Researcher: What surface does this minibinder cover on its target, the effector-binding domain of an AraC protein from Bacillaceae?

Modeller: It covers strands and loops rich in aromatic side chains, along with one face of a neighbouring helix. All structures and binding effects here are computed predictions, not measurements.

Researcher: The target sequence is: MKTRFETIEEFWVTGYKYVGSTAEIPQIWDKLNATLTTENISVETFYGVCVDFDREGKLHYIAGIQDLAEGSDREKVKIEAGRYIVATVEGGIPGIKPTFQALHERSDIQFRFSPNFEKYIYPVGATEDVIEVWMPIE

The starting binder, 85 residues long, is: SKNMTKEELQKLIEKMKEIIKNAKSVKELREKSIPILKKVSEAKDPEISQEFVKAMVQAVDELSKVKNPQFKRTVLDLLADFLYF

Co-folded model of the target and the binder:
Amino acid sequence: MKTRFETIEEFWVTGYKYVGSTAEIPQIWDKLNATLTTENISVETFYGVCVDFDREGKLHYIAGIQDLAEGSDREKVKIEAGRYIVATVEGGIPGIKPTFQALHERSDIQFRFSPNFEKYIYPVGATEDVIEVWMPIE
Amino acid sequence: SKNMTKEELQKLIEKMKEIIKNAKSVKELREKSIPILKKVSEAKDPEISQEFVKAMVQAVDELSKVKNPQFKRTVLDLLADFLYF
């Protein structure tokens, strides 16, 4: 598993909130993509942010981008400044969970009290996407 | 699921509650929790995972050490990262 350390400034992700159980793969990306098409927005980078859990154990998750305008049905979340460990995901979307698990098994890292996220990168001209898992560290 | 009964799930839930109650640091909480989370994840049964997650969310709200926001956040991050994606 390929990892690196990054130190970043804070930024905001705006998008659509999904609330779901462990039985579901979020389908909110279709709504986001439709919005980008309708508003003629071209971006290479998308974010999935694990925000919180409700009392029923459902995950609250935002799928979004930087620089999307706020709206009545959109949510905004801050990605905090600081240090992150970043892992490149192998095997596409099914590889995300084992990547998170492997990072949690690292004994040399102190995780910081802030949301983790996935970063999806579709470079211009690329035939494959890049998925990264970002976890805040001290 | 085919690899975990409801009785086995309940034992893992109780063991995890004991860890949350008794751990003296975030490091200890993580180290003792990860083997349990791996067992739940390895069942590959979304209904088992959801039942475990619901029990853990309720446990962190109820147990005396949950006044420490780092314990609560640590448990919630582990649940998301081991059981959802």
């Amino acid at each position: 598993m390929k990892t690196r350390f990054e130190t970043i400034e804070e930024f905001w992700v705006t998008g659509y909130k999904y609330v779901g159980s462990t039985a579901e793969i979020p389908q909110i990306w279709d709504k986001l993509n439709a919005t980008l098409t309708t508003e003629n927005i071209s971006v290479e980078t998308f974010y999935g942010v694990c925000v919180d859990f409700d009392r029923e154990g459902k995950l609250h998750y935002i799928a979004g981008i930087q620089d999307l305008a706020e709206g009545s049905d959109r949510e905004k979340v801050k990605i905090e400044a600081g240090r992150y460990i970043v892992a490149t995901v192998e095997g596409g979307i099914p590889g995300i969970k084992p990547t998170f698990q492997a990072l949690h098994e690292r004994s040399d890292i102190q995780f910081r009290f802030s949301p983790n996220f996935e970063k999806y990168i579709y470079p211009v001209g690329a035939t494959e996407d890049v998925i990264e898992v970002w976890m805040p560290i001290e | 699921s085919k690899n975990m009964t409801k009785e086995e799930l309940q034992k893992l839930i109780e063991k995890m509650k004991e860890i949350i109650k008794n751990a003296k640091s975030v490091k200890e909480l993580r180290e003792k929790s990860i083997p349990i989370l791996k067992k739940v994840s390895e069942a590959k049964d979304p209904e088992i995972s959801q039942e475990f997650v619901k029990a853990m969310v309720q446990a962190v709200d109820e147990l005396s050490k949950v006044k420490n926001p780092q314990f609560k956040r640590t448990v919630l991050d582990l649940l998301a990262d081991f059981l959802y994606f």

The first trial is L76V, in the binder's helix 4, where the leucine rests on target F53. What happens?

Modeller: Predicted binding is essentially unchanged, so the starting design stays. Valine still reaches F53, which suggests that a smaller hydrophobic side chain is enough here.

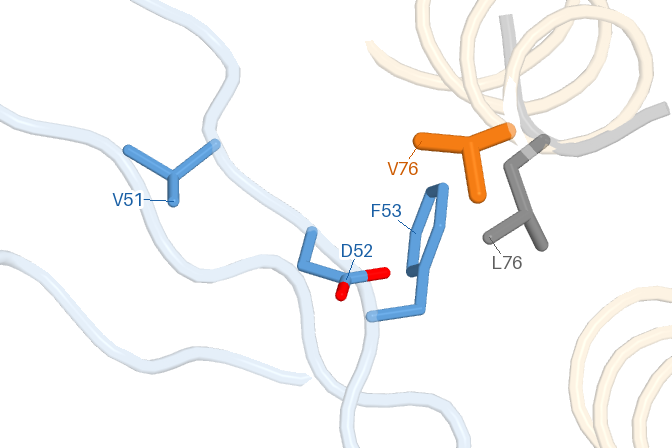
L76V beside target V51, D52 and F53, with the old side chain gray, the new one orange and target residues blue. Throughout, dashed lines are the polar contacts of just the one model drawn; a bond that most other predictions lack is treated as absent in the text.

Researcher: What about S41Y/F85L? Binder S41, in helix 2, hydrogen-bonds to target Q101, and the terminal F85 lies among target C50, Y61, I96, F100 and E118.

Modeller: The predicted effect is negative. Tyrosine trades the hydrogen bond for contact with target K97, while leucine gains target I25 but loses I96 and E118. Either the missing bond or poorer filling of the pocket could be responsible.

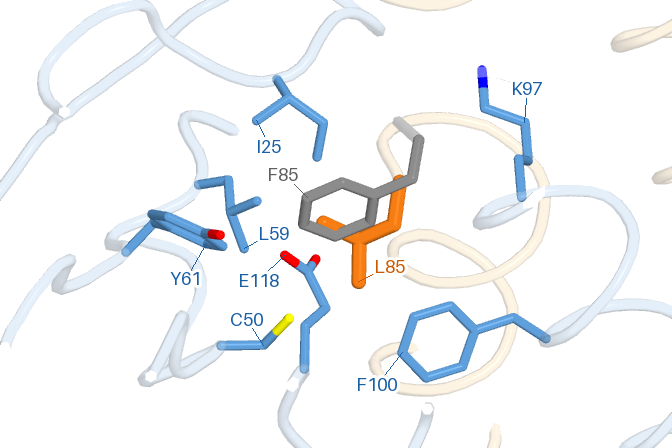
F85L with target I25, C50, Y61 and F100.

Researcher: Binder R73, in helix 4, touches target F113 and hydrogen-bonds to the backbone of target V51. How does R73Y fare?

Modeller: It scores below the starting design. Tyrosine keeps the F113 contact but loses the hydrogen bond. Arginine's long, flexible side chain may suit this spot better than a rigid ring.

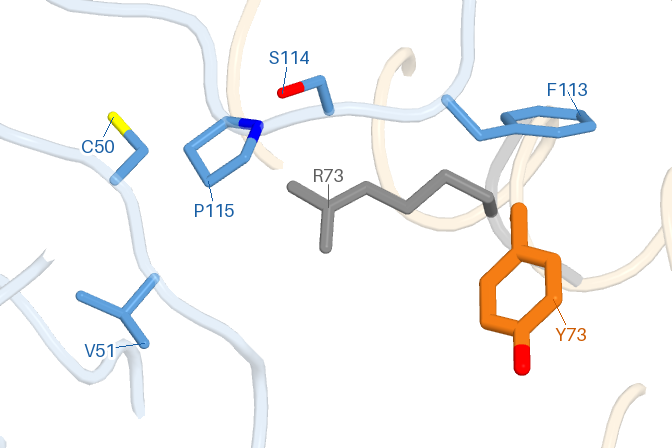
R73Y with target V51, F113 and P115.

Researcher: And D81N? This helix 4 aspartate sits against target F100 and H104 and hydrogen-bonds to target H104 and N116.

Modeller: Predicted binding is improved, and this becomes the best design so far. Asparagine keeps the same partners, so contacts alone don't explain the gain. Burying a charge beside aromatic rings is costly, and a neutral amide of similar shape probably avoids that cost.

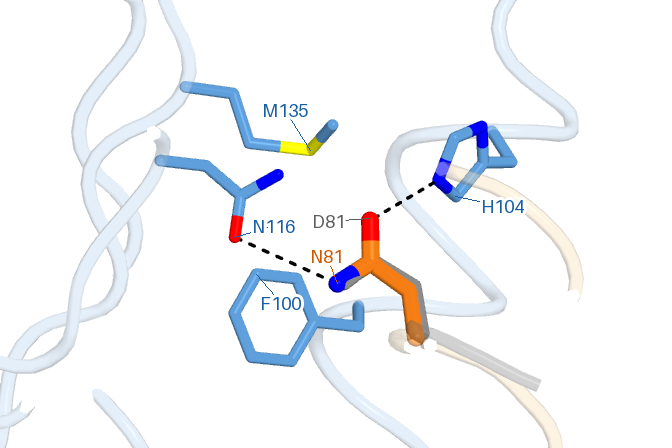
D81N with target F100, H104, N116 and M135.

Researcher: With N81 carried forward, what does L83F do? That helix 4 leucine only grazes target T22 and K97.

Modeller: Predicted affinity is lower. Phenylalanine merely brushes T22, and binder Q50 loses its hydrogen bonds to the backbone of target T22 and G57. The ring may disturb its neighbours without finding a pocket.

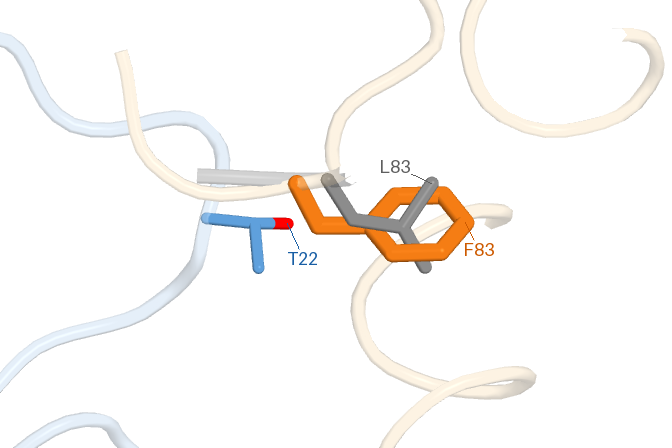
L83F beside target T22.

Researcher: Next is I34T/R73T. Binder I34, in helix 2, leans on target H104 and E105, and R73 now contacts just target F113.

Modeller: The pair scores below the best design so far. T73 still meets F113, but T34 has no lasting contact with the target. Losing hydrophobic cover at 34 is a plausible cause, though the shorter side chain at 73 may contribute.

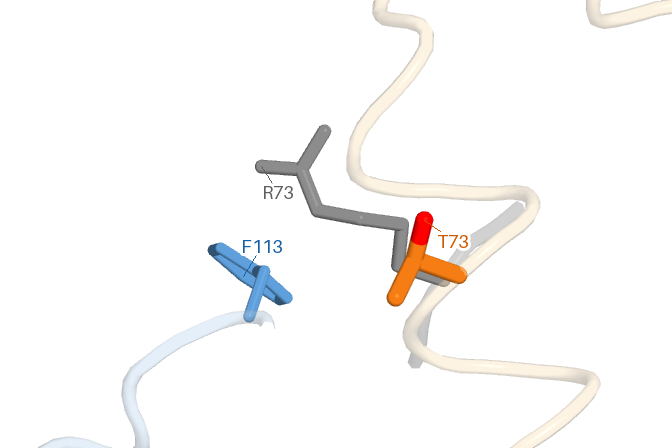
R73T beside target F113.

Researcher: How about I34A/Y84R? Besides that same isoleucine, it changes the binder's tail tyrosine, which touches target S21, T22 and L59 and hydrogen-bonds to the backbone of target E24.

Modeller: The predicted effect is strongly negative. The binder settles in a different position, with A34 out of contact and R84 turned toward target F100, forming a salt bridge with target E118. Binder K38 also loses its salt bridge to target E105. The new charge pair apparently cannot make up for the lost packing.

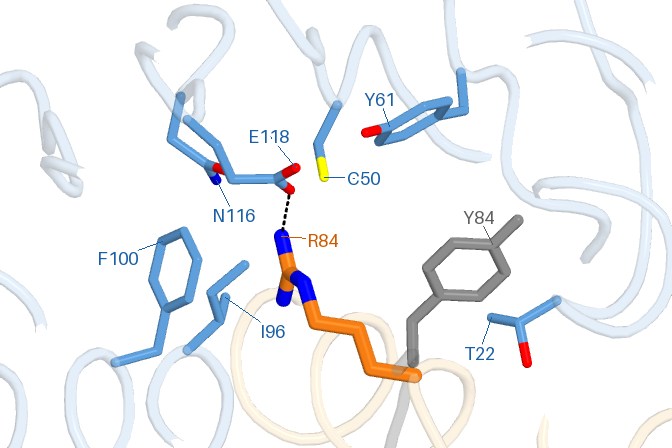
Y84R with target T22, F100 and E118.

Researcher: Binder A80, in helix 4, faces target F53. What comes of A80E?

Modeller: Predicted binding is reduced. Glutamate reaches target C50 as well as F53, but it brings bulk and charge into nonpolar surroundings, which probably outweighs the extra contact.

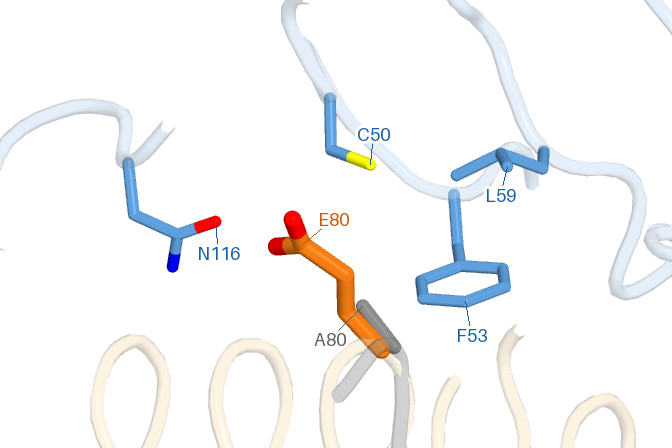
A80E with target C50, F53, L59 and N116.

Researcher: And R73Q/N81Q? The binder's arginine touches target F113, while its asparagine contacts target F100, H104 and N116.

Modeller: Predicted affinity is much lower. Both glutamines keep the old partners, hydrogen bonds included, so the contacts offer no explanation. The longer amide might be cramped at 81, but its effect cannot be separated from that of removing the arginine.

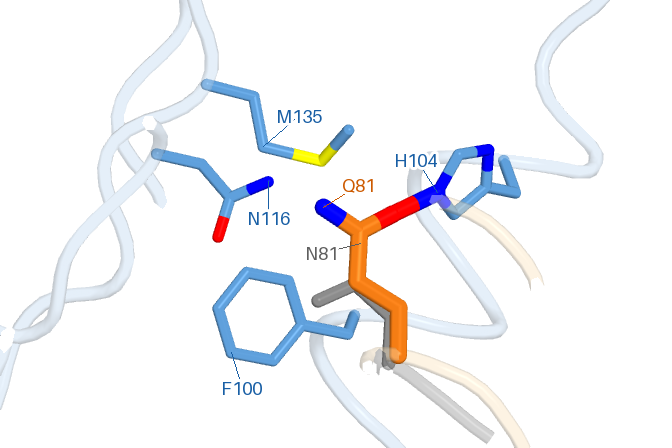
N81Q with target F100, H104, N116 and M135.

Researcher: What about L76F/Y84F? Binder L76 lies on target F53, and Y84 meets target S21, T22 and L59, with its hydrogen bond to the E24 backbone.

Modeller: The predicted effect is positive, making this the best design so far. F76 stays on F53. F84 gives up the hydrogen bond but adds F53 to its other contacts, and binder F85 picks up target P26 and L59 while leaving E118. A closer aromatic cluster around F53 is a likely reason, though neither mutation can be credited alone.

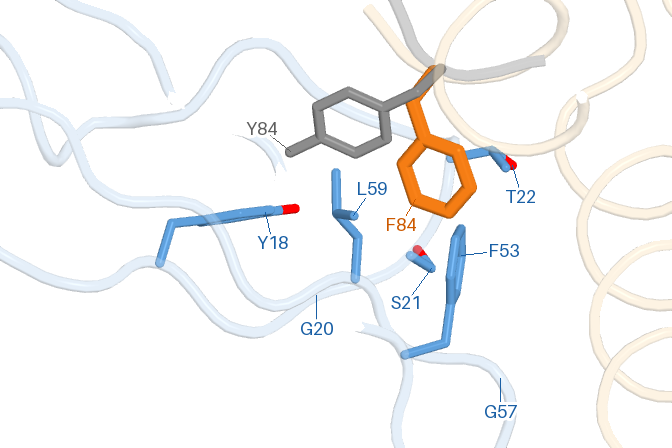
Y84F with target S21, T22, F53 and L59.

Researcher: Building on F76, N81 and F84, how does L78N/F82N do? In helix 4, L78 contacts target H104, and F82 contacts target Q101 and H104.

Modeller: It scores far below the best design so far. N78 makes no stable contact, N82 only skims target K97, and the binder moves, pulling its R30 away from target H104 and F111. The hydrophobic pair probably seats the binder on the target helix and may also support its own fold.

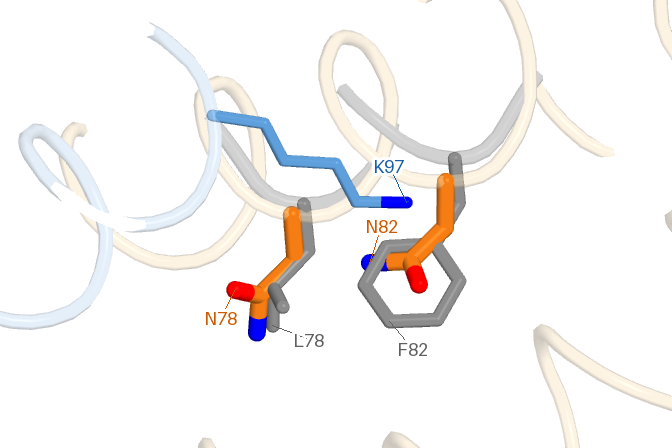
F82N and L78N near target K97, with the earlier binder superimposed on the new pose.

Researcher: Take I34V, at the binder isoleucine lying against target H104 and E105.

Modeller: Predicted binding is about the same, and I34 stays. Valine keeps both contacts, which threonine and alanine lose in their paired trials. That suggests a need for a nonpolar side chain at least as large as valine.

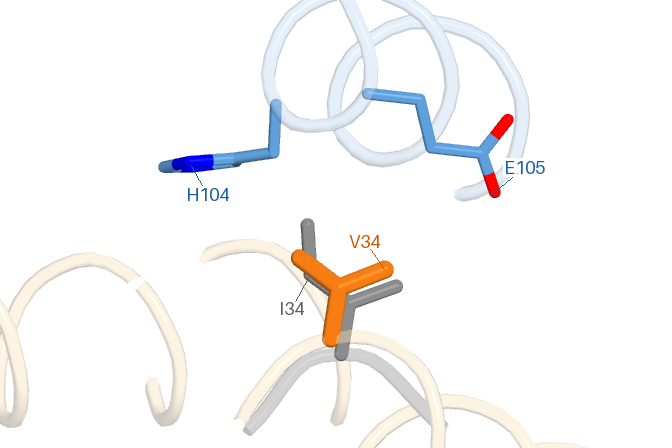
I34V with target H104 and E105.

Researcher: Binder R30, in helix 2, hydrogen-bonds to target H104 and lies along both H104 and F111. What does R30G do?

Modeller: Predicted binding is greatly reduced. Glycine holds none of those contacts, and binder N81 loses its hydrogen bond to target N116. The arginine appears to be an anchor, although glycine may also destabilize the helix.

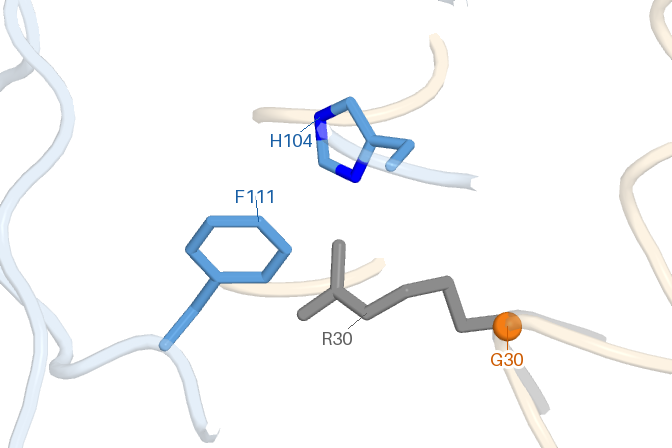
R30G with target H104 and F111.

Researcher: And L79F/F85V? Binder L79, in helix 4, touches target F53, and F85 now sits among target Y18, P26, L59 and Y61.

Modeller: Predicted affinity is lower. F79 remains on F53, but V85 leaves the ring's partners for target F100 and E118. As with leucine earlier, a smaller residue may fill the pocket poorly, though both trials include another mutation.

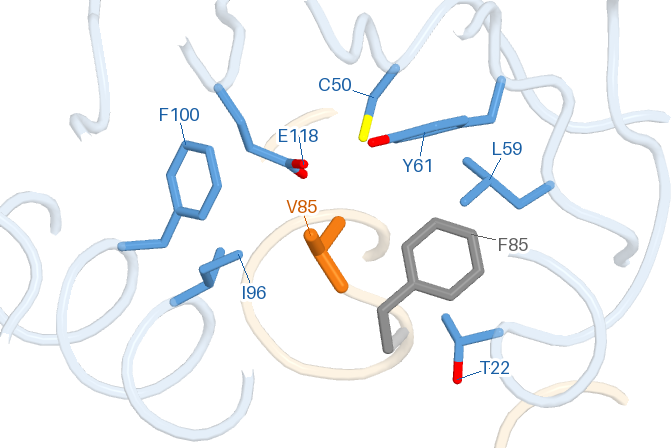
F85V with target L59, Y61, F100 and E118.

Researcher: What happens with D77N? This helix 4 aspartate hydrogen-bonds to target N116.

Modeller: The predicted effect is negative, and large. Asparagine loses that bond and makes only glancing contact with target H104, S114 and N116. The carboxylate may be needed as a hydrogen-bond acceptor here. The same substitution is favorable at 81, where the hydrogen bonds survive, so its value seems to depend on local geometry.

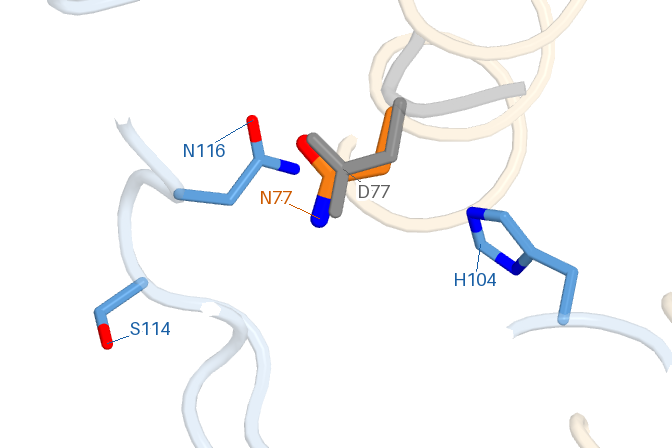
D77N with target H104, S114 and N116.

Researcher: Binder K38, in helix 2, forms a salt bridge with target E105. How does K38R compare?

Modeller: It scores about level with the best design so far and is not kept. Arginine preserves the salt bridge, so either positive side chain seems to serve.

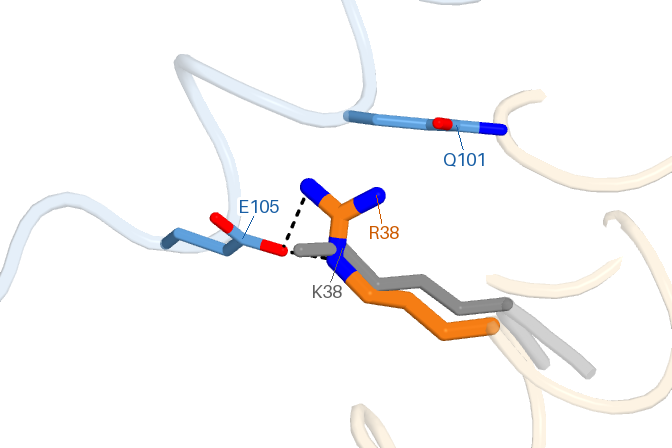
K38R with target Q101 and E105.

Researcher: And K27R, on the same helix, where the lysine has only slight contact with target S107?

Modeller: Predicted binding is effectively unchanged, so lysine stays. Arginine adds a hydrogen bond to the S107 backbone, but at the rim of an interface such a bond competes with water and may be worth little.

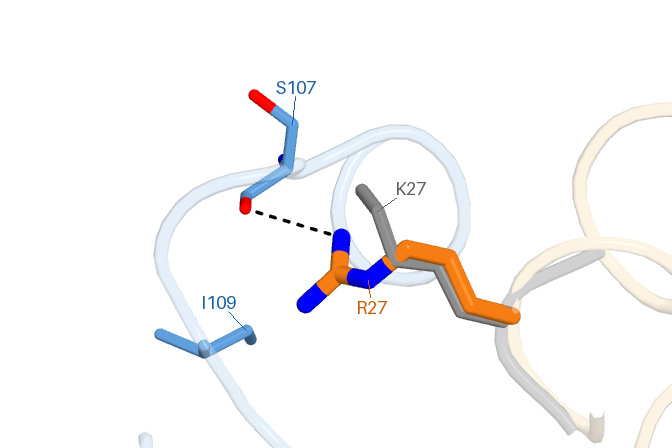
K27R with target S107 and I109.

Researcher: What about V26I/L83M? Binder V26, in helix 2, touches target F113, and L83 lightly brushes target T22 and K97.

Modeller: The predicted effect is neutral, and neither is carried forward. Isoleucine stays on F113, and methionine is as peripheral as leucine. Its flexible chain may be easier to accommodate at 83 than the phenylalanine ring.

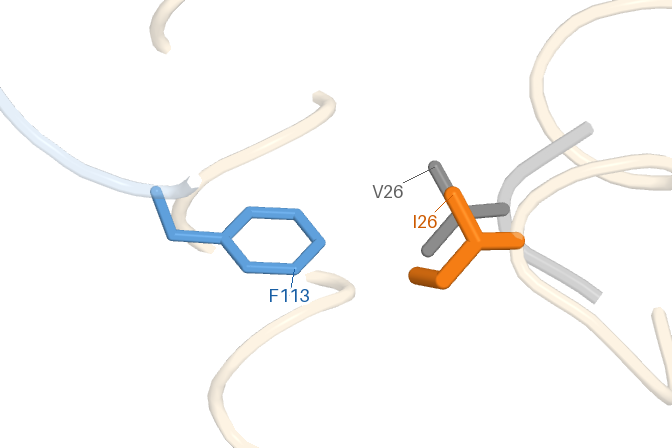
V26I beside target F113.

Researcher: How does D61E/A80V turn out? Binder D61, in helix 3, just skirts target R55, and A80 now meets target C50 and F53.

Modeller: Predicted binding is reduced. E61 remains marginal, while V80 adds target L59 and binder N81 loses its hydrogen bond to target N116. Together with A80E, this suggests little spare room at 80, though D61E may share the responsibility.

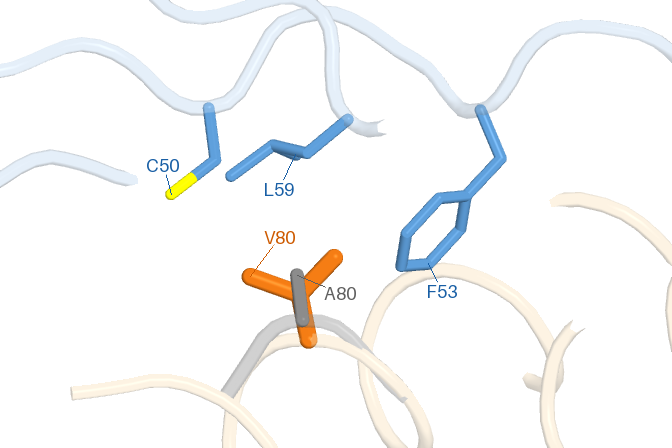
A80V with target C50, F53 and L59.

Researcher: Which design comes out best overall?

Modeller: The one carrying L76F/D81N/Y84F. It scores far above the start, and its interface is predicted with confidence.

Its sequence is: SKNMTKEELQKLIEKMKEIIKNAKSVKELREKSIPILKKVSEAKDPEISQEFVKAMVQAVDELSKVKNPQFKRTVFDLLANFLFF

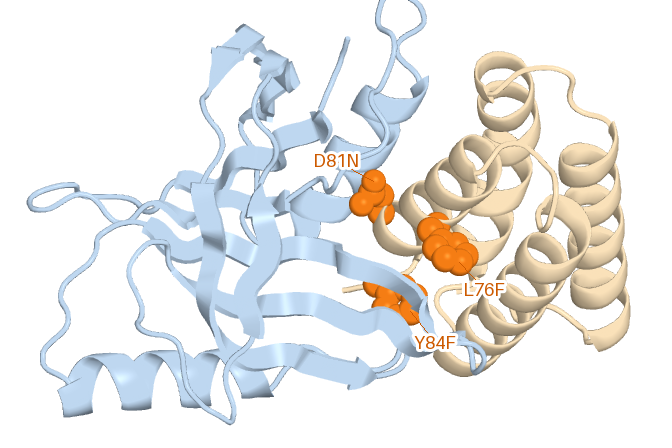
The final complex, with the target pale blue, the binder pale orange and the side chains that differ from the start as orange spheres.

Researcher: So what does this target want from a binder?

Modeller: The predictions favor hydrophobic cover around target F53 and L59: phenylalanines at binder 76 and 84, a small alanine at 80, and probably an aromatic ring at 85 reaching target Y18 and Y61. Around target H104, they favor arginine at binder 30, isoleucine or valine at 34, and hydrophobic residues at 78 and 82.

The favored polar contacts are specific. Binder 81 suits a neutral asparagine bonded to target H104 and N116, whereas 77 suits a charged aspartate bonded to N116. Lysine or arginine at 38 pairs with target E105, and no replacement tried improves on arginine at 73, beside target F113.

The predictions argue against stripping these side chains away, adding bulk at 80 or a ring at 83, and putting charge into the hydrophobic cluster. Conservative changes at the rim make little predicted difference, even when they add a hydrogen bond.